# Side-chain changes in a minibinder against a BRCT domain-containing protein

A protein surface that mixes hydrophobic side chains with charged ones poses a chemical problem: a binder must cover the former without cutting the latter off from water or a polar partner. The target here, a BRCT domain-containing protein from Eubacteriales incertae sedis, presented such a mixture of methionines, leucines and acidic residues across helices and loops.

Target sequence, possibly one domain of the protein: CIWEELQMMMNIQKPAAANTQAVGQDTPFAGKNIVVTGKVEPYTRDEMNSLIASLGAVAGSSVSRKTDYLVCGEKAGSKLSKAQELGIRVLTPNEFFNMAGVA

Starting minibinder of 78 residues: SPAARRMAVLYMIKNLVLYFLRKIEEAKRKGDRKRALKLVKMLARMLKRIAKKNGLPQQYVKILRRIIRKLKRMARND

Backbone model:
């Protein structure tokens, strides 16, 4: 089953006590509200939102005072201006991926 | 460290697969086979790119391909 395949994958890396990790629990984004603006190659917006959700975060469509991070791709537009006005932390795509554990 | 970075990538992949599994099951419960298949295609595309960008060895790639095949079968079956 899918679970067995995932366990096989994790065990190749050599076992660690981390075999008990829950979905999204250990990410720095767990419980955070994240908005993506602009284009973040090579991913589509839906793919970025799915990635954000898989990390335990909430993917928002608009910037608000509840927004914890704005991931600012190319052609940022008014969402960047709004985030700066509200004092929301802006991440480049590289910063986001580094924090998420993706090289 | 390189070992820690790979482990983090593998955890991200695990989280992504589990998230998509849940979404595919939801789509099947609603009878939306087209959405279930679209979700499998989206996950496959994301995993391929993550594996390539992070230089995952072929043994990991083989496991991911098996996961995608199993998800495709699940998405097609009632």
């Amino acid at each position: 089953c899918i679970w067995e395949e995932l366990q096989m994958m994790m065990n190749i890396q050599k076992p660690a006590a981390a075999n008990t990790q829950a979905v999204g629990q250990d990410t720095p984004f767990a419980g955070k509200n994240i908005v993506v603006t602009g284009k973040v190659e090579p991913y589509t917006r839906d793919e970025m939102n799915s990635l954000i959700a898989s990390l335990g975060a909430v993917a928002g469509s608009s910037v608000s005072r509840k927004t914890d991070y704005l991931v600012c791709g190319e052609k940022a537009g008014s969402k960047l201006s709004k985030a700066q006005e509200l004092g929301i932390r802006v991440l480049t795509p590289n910063e986001f991926f580094n924090m998420a554990g993706v090289a | 460290s390189p070992a820690a970075r790979r482990m983090a990538v593998l955890y991200m992949i695990k989280n992504l697969v589990l998230y998509f599994l849940r979404k595919i099951e939801e789509a099947k419960r609603k009878g939306d086979r087209k959405r279930a298949l679209k979700l499998v295609k989206m996950l496959a595309r994301m995993l391929k790119r993550i594996a390539k960008k992070n230089g995952l060895p072929q043994q990991y790639v083989k496991i991911l391909r098996r996961i995608i095949r199993k998800l495709k079968r699940m998405a097609r079956n009632d």

All structures were computed, and each change in binding reflects how a structure prediction model rated the variant's interface, with nothing measured.

At the start, binder helix 1 touched two target helices, one bearing Leu6, Met9 and Met10 and the other Ser50, Leu51 and Ser54. Helix 2 lay against the target's Glu47 and C-terminal end, while helix 3 followed its N-terminal helix. Each step made one mutation in the working design, the best binder up to that point.

## Step 1: Leu16Tyr

Leu16Tyr was predicted to bind far worse and was discarded. Leu16, on helix 1, had rested against target Leu51 and Ser54, whereas the tyrosine variant could not be placed reliably. A rigid ring with a polar hydroxyl may have been hard to accommodate against this helix.

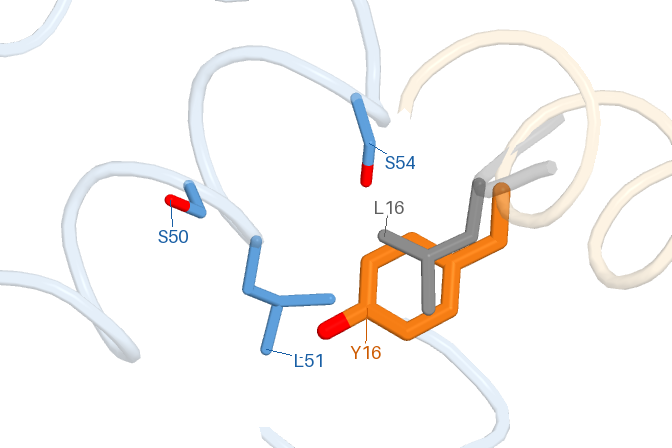
Leu16Tyr is shown with the old side chain in gray, the new one in orange, and target Ser50, Leu51 and Ser54 in blue. Only one of the repeated predictions is pictured each time, with dashes for its possible hydrogen bonds; the description keeps to bonds found in a majority of the models.

## Step 2: Phe20Met

The predicted effect of Phe20Met was neutral, so phenylalanine stayed. Its ring on helix 1 lay against target Ser50, which methionine only grazed. Other contacts also lapsed, including a hydrogen bond from binder Tyr60 to target Gln13, apparently at little cost.

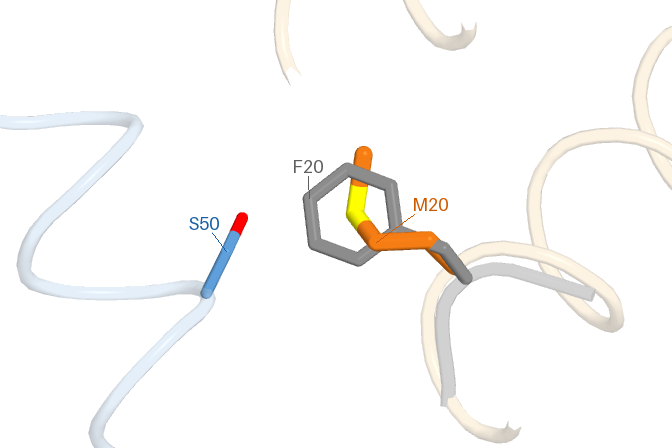
Phe20Met is shown beside target Ser50.

## Step 3: Ala3Thr

Ala3Thr was computed to be neutral and was not kept. Both residues, near the start of helix 1, only brushed target Gln13, and binder Leu10 lost its contact with that glutamine. The position was probably too peripheral for an added hydroxyl and methyl to matter.

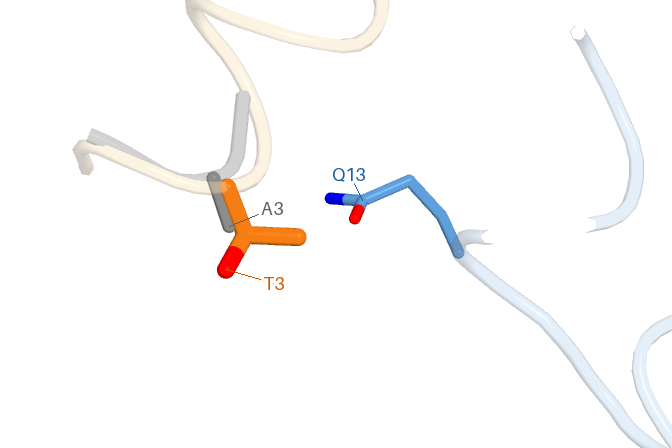
Ala3Thr is shown near target Gln13.

## Step 4: Leu16Glu

Leu16Glu was computed to be unfavorable and was rejected. Leucine's packing against target Leu51 and Ser54 gave way to an uncertain binding arrangement. A plausible cause was the cost of stripping water from a carboxylate beside a hydrophobic residue.

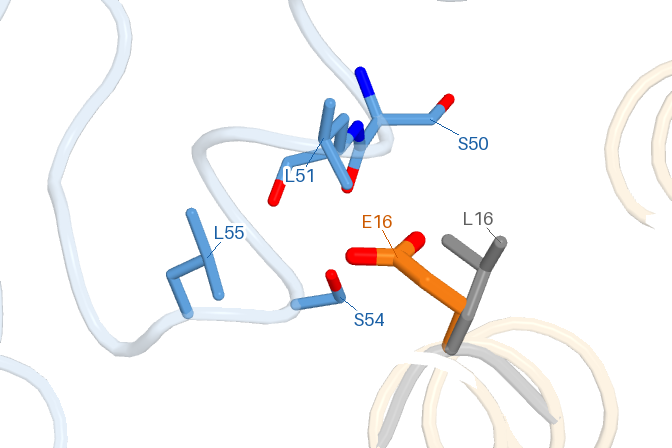
Leu16Glu is overlaid on the earlier design's pose, with target Ser50, Leu51, Ser54 and Leu55.

## Step 5: Leu16Lys

The predicted effect of Leu16Lys was negative, and leucine remained. Again the complex was too uncertain for new contacts to be assigned. Since both charges and a polar aromatic ring had fared poorly, the space beside target Leu51 seemed to suit a moderately sized, nonpolar side chain.

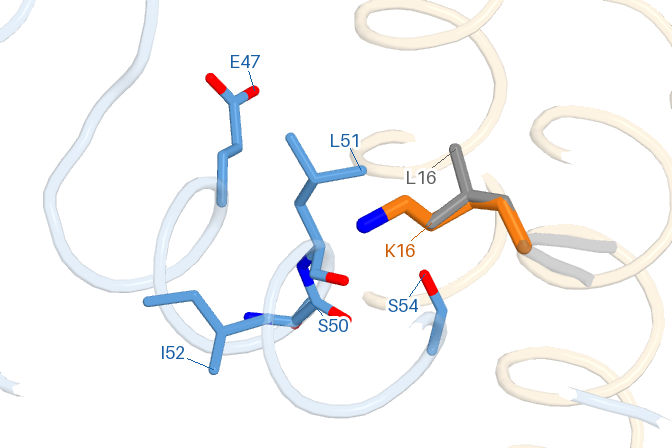
Leu16Lys is overlaid on the earlier design's pose, with target Glu47, Ser50, Leu51 and Ser54.

## Step 6: Ile63Phe

Ile63Phe was predicted to bind about as well as the working design and was set aside. On helix 3, isoleucine touched target Glu5, Met8 and Met9, while phenylalanine kept only the methionines. Target Met9 gained binder Leu64 as a partner but lost Ile13, and helix 1 lost packing against target Gln13. The ring seemed to redistribute contacts without improving the fit.

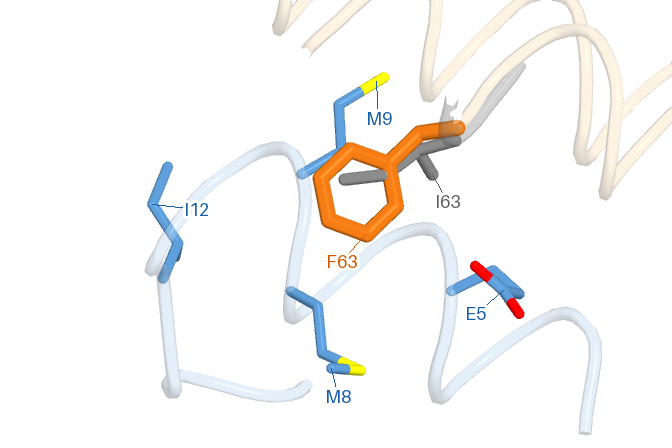
Ile63Phe is shown among target Glu5, Met8, Met9 and Ile12.

## Step 7: Met42Asn

Met42Asn was predicted to bind worse and was dropped. Met42, on helix 2, had lain against target Asp46 and Glu47, but no dependable placement emerged for the variant. Even acidic residues offer methylene groups for packing, and the shorter, polar asparagine may have covered these less well.

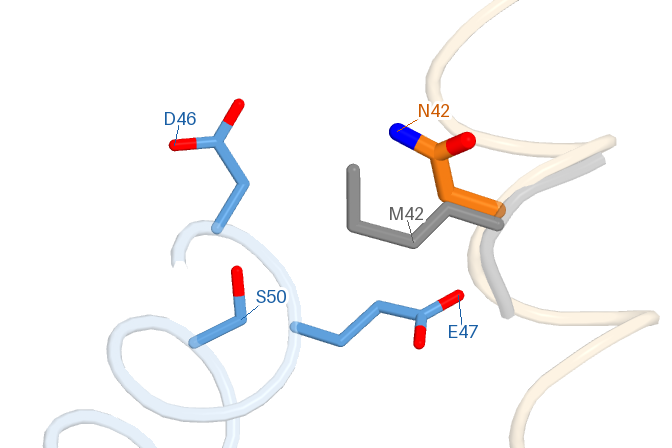
Met42Asn is shown with target Asp46, Glu47 and Ser50.

## Step 8: Arg5Gln

Arg5Gln left predicted binding essentially unchanged and was not adopted. Arginine, on helix 1, skimmed target Asn98 and Gly101, and glutamine made similarly faint contact with target Gly101 and Ala103. A hydrogen bond from binder Arg49 to the backbone of target Pro42 disappeared without evident penalty.

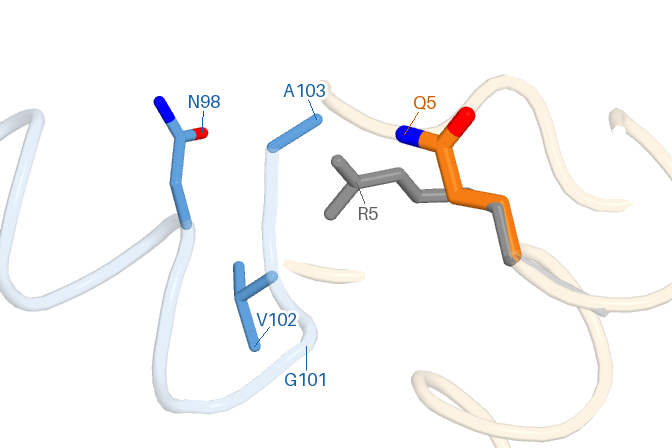
Arg5Gln is shown near target Asn98, Gly101, Val102 and Ala103.

## Step 9: Met12Ala

Met12Ala was computed to be strongly favorable and entered the working design. Methionine, on helix 1, had pressed against target Leu51 and Val102. Alanine only grazed target Ala100, Gly101 and Val102, while binder Ile50 gained contact with that valine. These contacts hardly explained so large a gain, although methionine may have fitted awkwardly and hindered the target's C-terminal tail from settling against the binder.

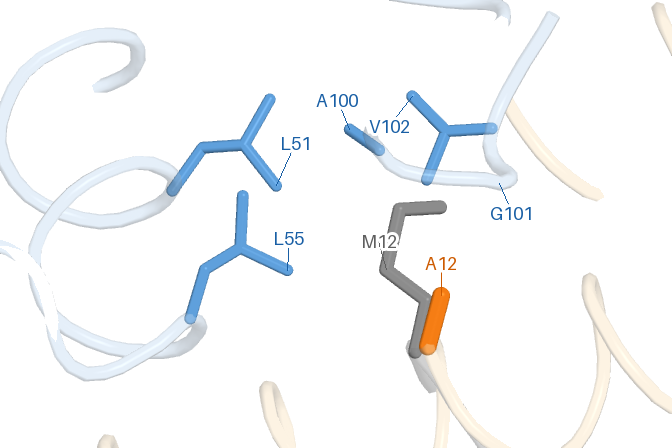
Met12Ala is shown with target Leu51, Leu55, Ala100, Gly101 and Val102.

## Step 10: Ala4His

The predicted effect of Ala4His was negligible, and alanine was retained. A glancing contact with target Gln21 was exchanged for one with target Asn19. Like its neighbors at the start of helix 1, this position appeared to contribute little.

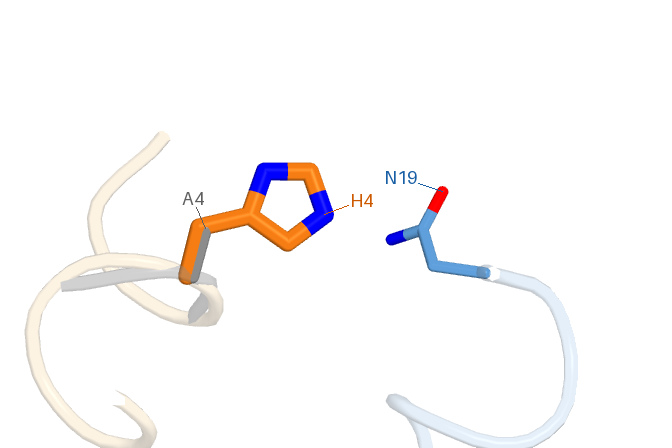
Ala4His is shown near target Asn19.

## Step 11: Tyr11Asn

Tyr11Asn was predicted to bind better and was carried forward. Tyrosine, on helix 1, had leaned on target Met10, Gln21 and Ala22, whereas asparagine formed a hydrogen bond with Asp26 in a target loop. An amide is a good donor to a carboxylate, and this pairing may have outweighed the lost packing, which included that of binder Gln59 with target Ile12 and binder Ile67 with target Leu6.

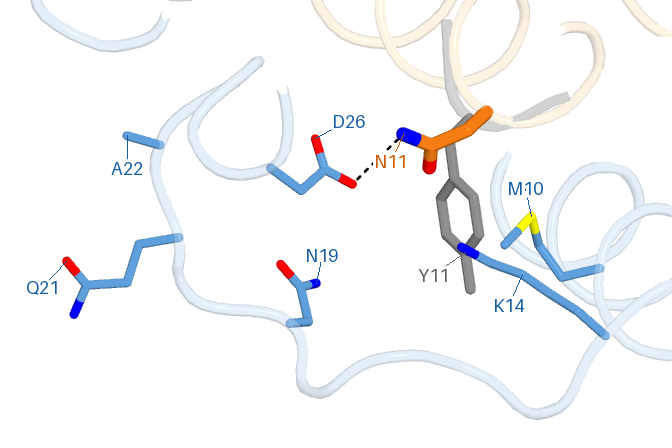
Tyr11Asn is shown with target Met10, Gln21, Ala22 and Asp26.

## Step 12: Arg49Lys

Arg49Lys was computed to be neutral, so arginine stayed. From helix 2, both residues contacted target Pro42 and Tyr43 and formed a salt bridge with target Glu47. Lysine added a hydrogen bond to the proline's backbone, and binder Met46 reached target Leu51, without clear benefit. Either long, positive side chain seemed sufficient.

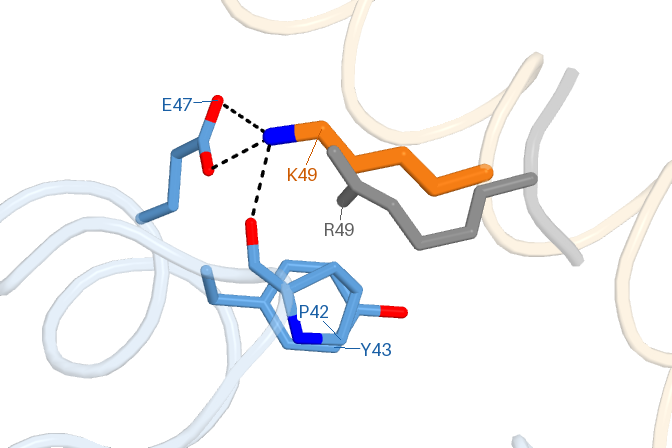
Arg49Lys is shown beside target Pro42, Tyr43 and Glu47.

## Step 13: Ile63Val

With Ile63Val, predicted binding was about the same, and the mutation was not kept. The shorter valine held on to target Glu5 and Met9 but lost Met8, while binder Leu64 gained contact with target Met9. Together with the phenylalanine result, this suggested a position tolerant of different hydrophobic sizes.

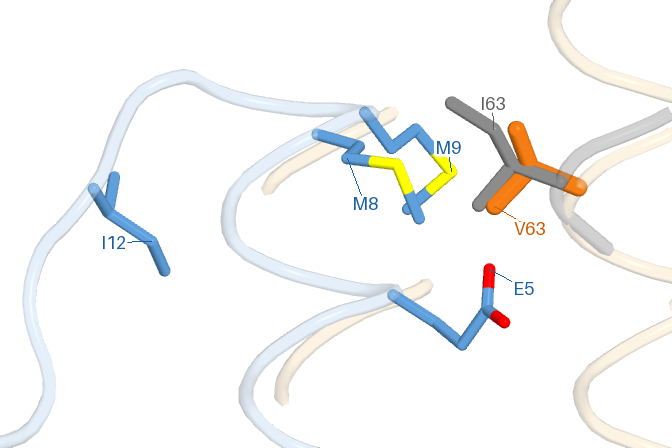
Ile63Val is shown among target Glu5, Met8, Met9 and Ile12.

## Step 14: Ile67Leu

Ile67Leu had no clear predicted effect and was left out. Leucine, on helix 3, kept the contact with target Glu5 and added target Leu6, which binder Leu18 ceased to touch. Binder Lys70 gained a salt bridge with target Glu4 and a hydrogen bond to the backbone of target Cys1. Competition from water may have limited the value of these polar additions.

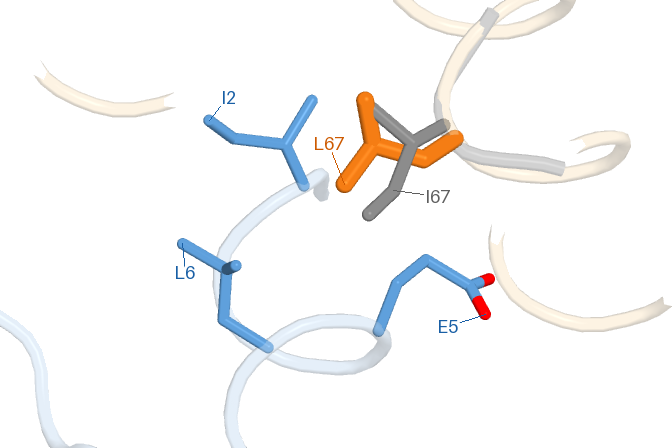
Ile67Leu is shown with target Ile2, Glu5 and Leu6.

## Step 15: Lys53His

Lys53His was computed to be neither favorable nor unfavorable, and lysine remained. Lysine, on helix 2, rested against the target's last residue, Ala103, which histidine scarcely reached. That packing therefore seemed dispensable.

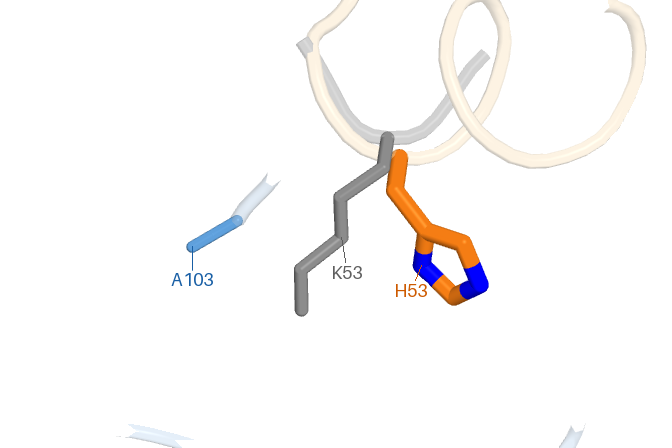
Lys53His is shown beside target Ala103.

## Step 16: Ala12Phe

The predicted effect of Ala12Phe was positive, and it joined the working design. Alanine had by then rested against target Gly101 alone, whereas phenylalanine reached target Leu51, Leu55, Ala100 and Val102. Binder Ala8, Val9 and Met46 gained contacts with target Gly101, Val102 and Leu51, respectively, although binder Leu16 and Ile50 lost their packing. The ring appeared to fill a hydrophobic recess between a target helix and the C-terminal tail.

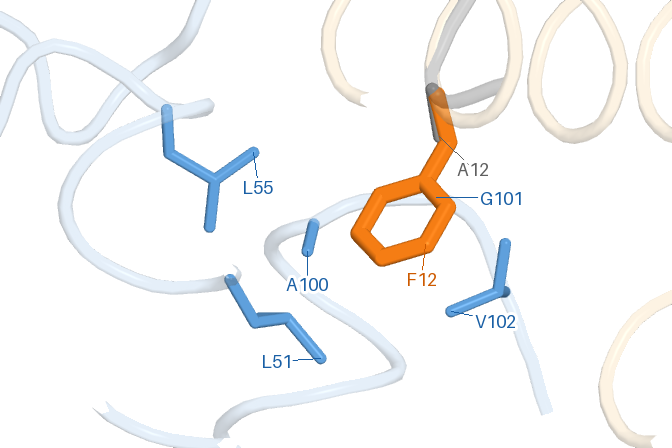
Ala12Phe is shown with target Leu51, Leu55, Ala100, Gly101 and Val102.

## Step 17: Phe12Ile

Phe12Ile was computed to be strongly unfavorable and was rejected. Isoleucine kept target Ala100 and Val102 but missed Leu51 and Leu55, and binder Val9 and Asn54 lost packing against the target's tail. Binder Leu16 regained its earlier contacts, which did not compensate. The shorter, β-branched side chain probably could not span the recess.

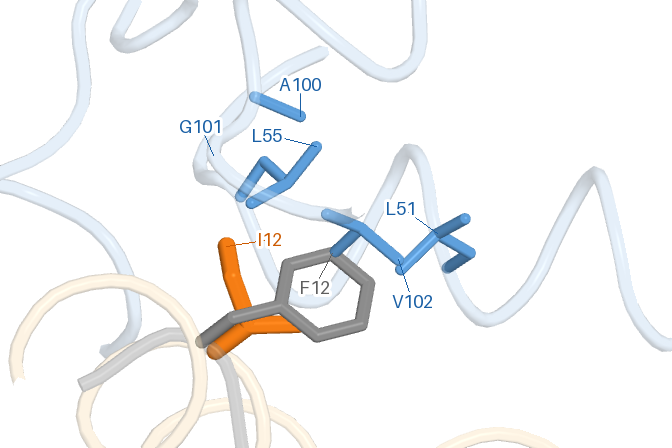
Phe12Ile is shown with target Leu51, Leu55, Ala100, Gly101 and Val102.

## Step 18: Phe12Met

Phe12Met was predicted to bind far worse, so phenylalanine stayed. Methionine touched target Leu51 and Val102 but not Leu55 or Ala100. Despite some new packing elsewhere, target Asp26 lost its hydrogen bonds with binder Asn11 and Asn15 and its salt bridge with binder Lys14.

Size alone could not explain position 12, because both alanine and phenylalanine had outperformed methionine. Possibly methionine and isoleucine took up enough room to disturb neighboring contacts without filling the recess, whereas alanine stayed out of the way and phenylalanine fitted it.

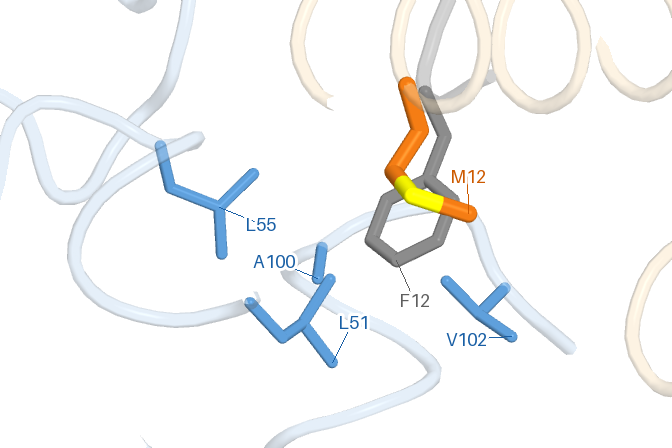
Phe12Met is shown with target Leu51, Leu55, Ala100 and Val102.

## Step 19: Arg66His

The predicted effect of Arg66His was neutral, and arginine was retained. Both residues, on helix 3, lay against target Glu5, but histidine replaced the salt bridge with a hydrogen bond. Binder Leu21 and Ile67 gained contact with target Ile2, and binder Lys70 bonded to the backbone of target Cys1. The salt bridge was perhaps unnecessary, or these gains offset its loss.

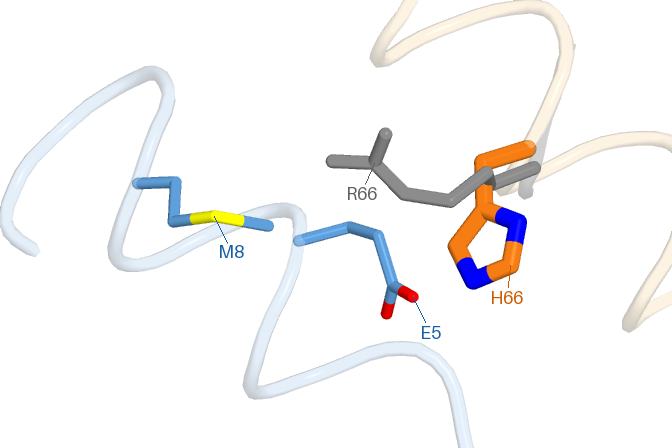
Arg66His is shown beside target Glu5 and Met8.

## The design with Tyr11Asn and Met12Phe

The best design overall carried Tyr11Asn and Met12Phe, the latter reached by way of alanine. It was predicted to bind far better than the starting design, and its interface was modelled with confidence.

Final sequence: SPAARRMAVLNFIKNLVLYFLRKIEEAKRKGDRKRALKLVKMLARMLKRIAKKNGLPQQYVKILRRIIRKLKRMARND

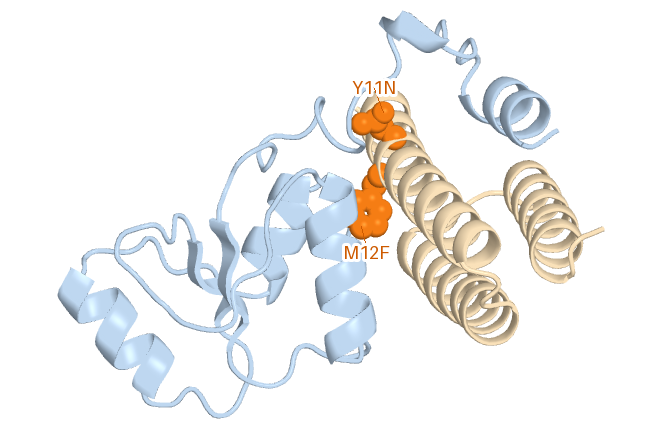
The whole final complex is shown with the target in pale blue, the binder in pale orange, and the side chains from Tyr11Asn and Met12Phe as orange spheres.

## What the target wants from a binder

The predictions were most sensitive to helix 1 of the binder. They favored phenylalanine at position 12, bridging target Leu51, Leu55, Ala100 and Val102, and a small hydrogen-bond donor, asparagine, at position 11, which joined binder Lys14 and Asn15 around target Asp26. They also favored leucine at 16 and methionine at 42, although both were tested only in the starting design and Leu16 no longer packed against the target in the final one.

Around this core, the modelled interface paired binder Arg45 with target Glu47, binder Arg66 and Lys70 with target Glu5, and hydrophobic residues of helices 1 and 3 with target Met9. Several of these were never varied, so their importance remained uncertain. The predictions tolerated other hydrophobic residues at binder positions 20, 63 and 67, lysine at 49 and histidine at 53 and 66, and gained nothing from the mutations at 3 to 5. They disfavored methionine or isoleucine at 12, tyrosine or either charge at 16, and the short, polar asparagine at 42.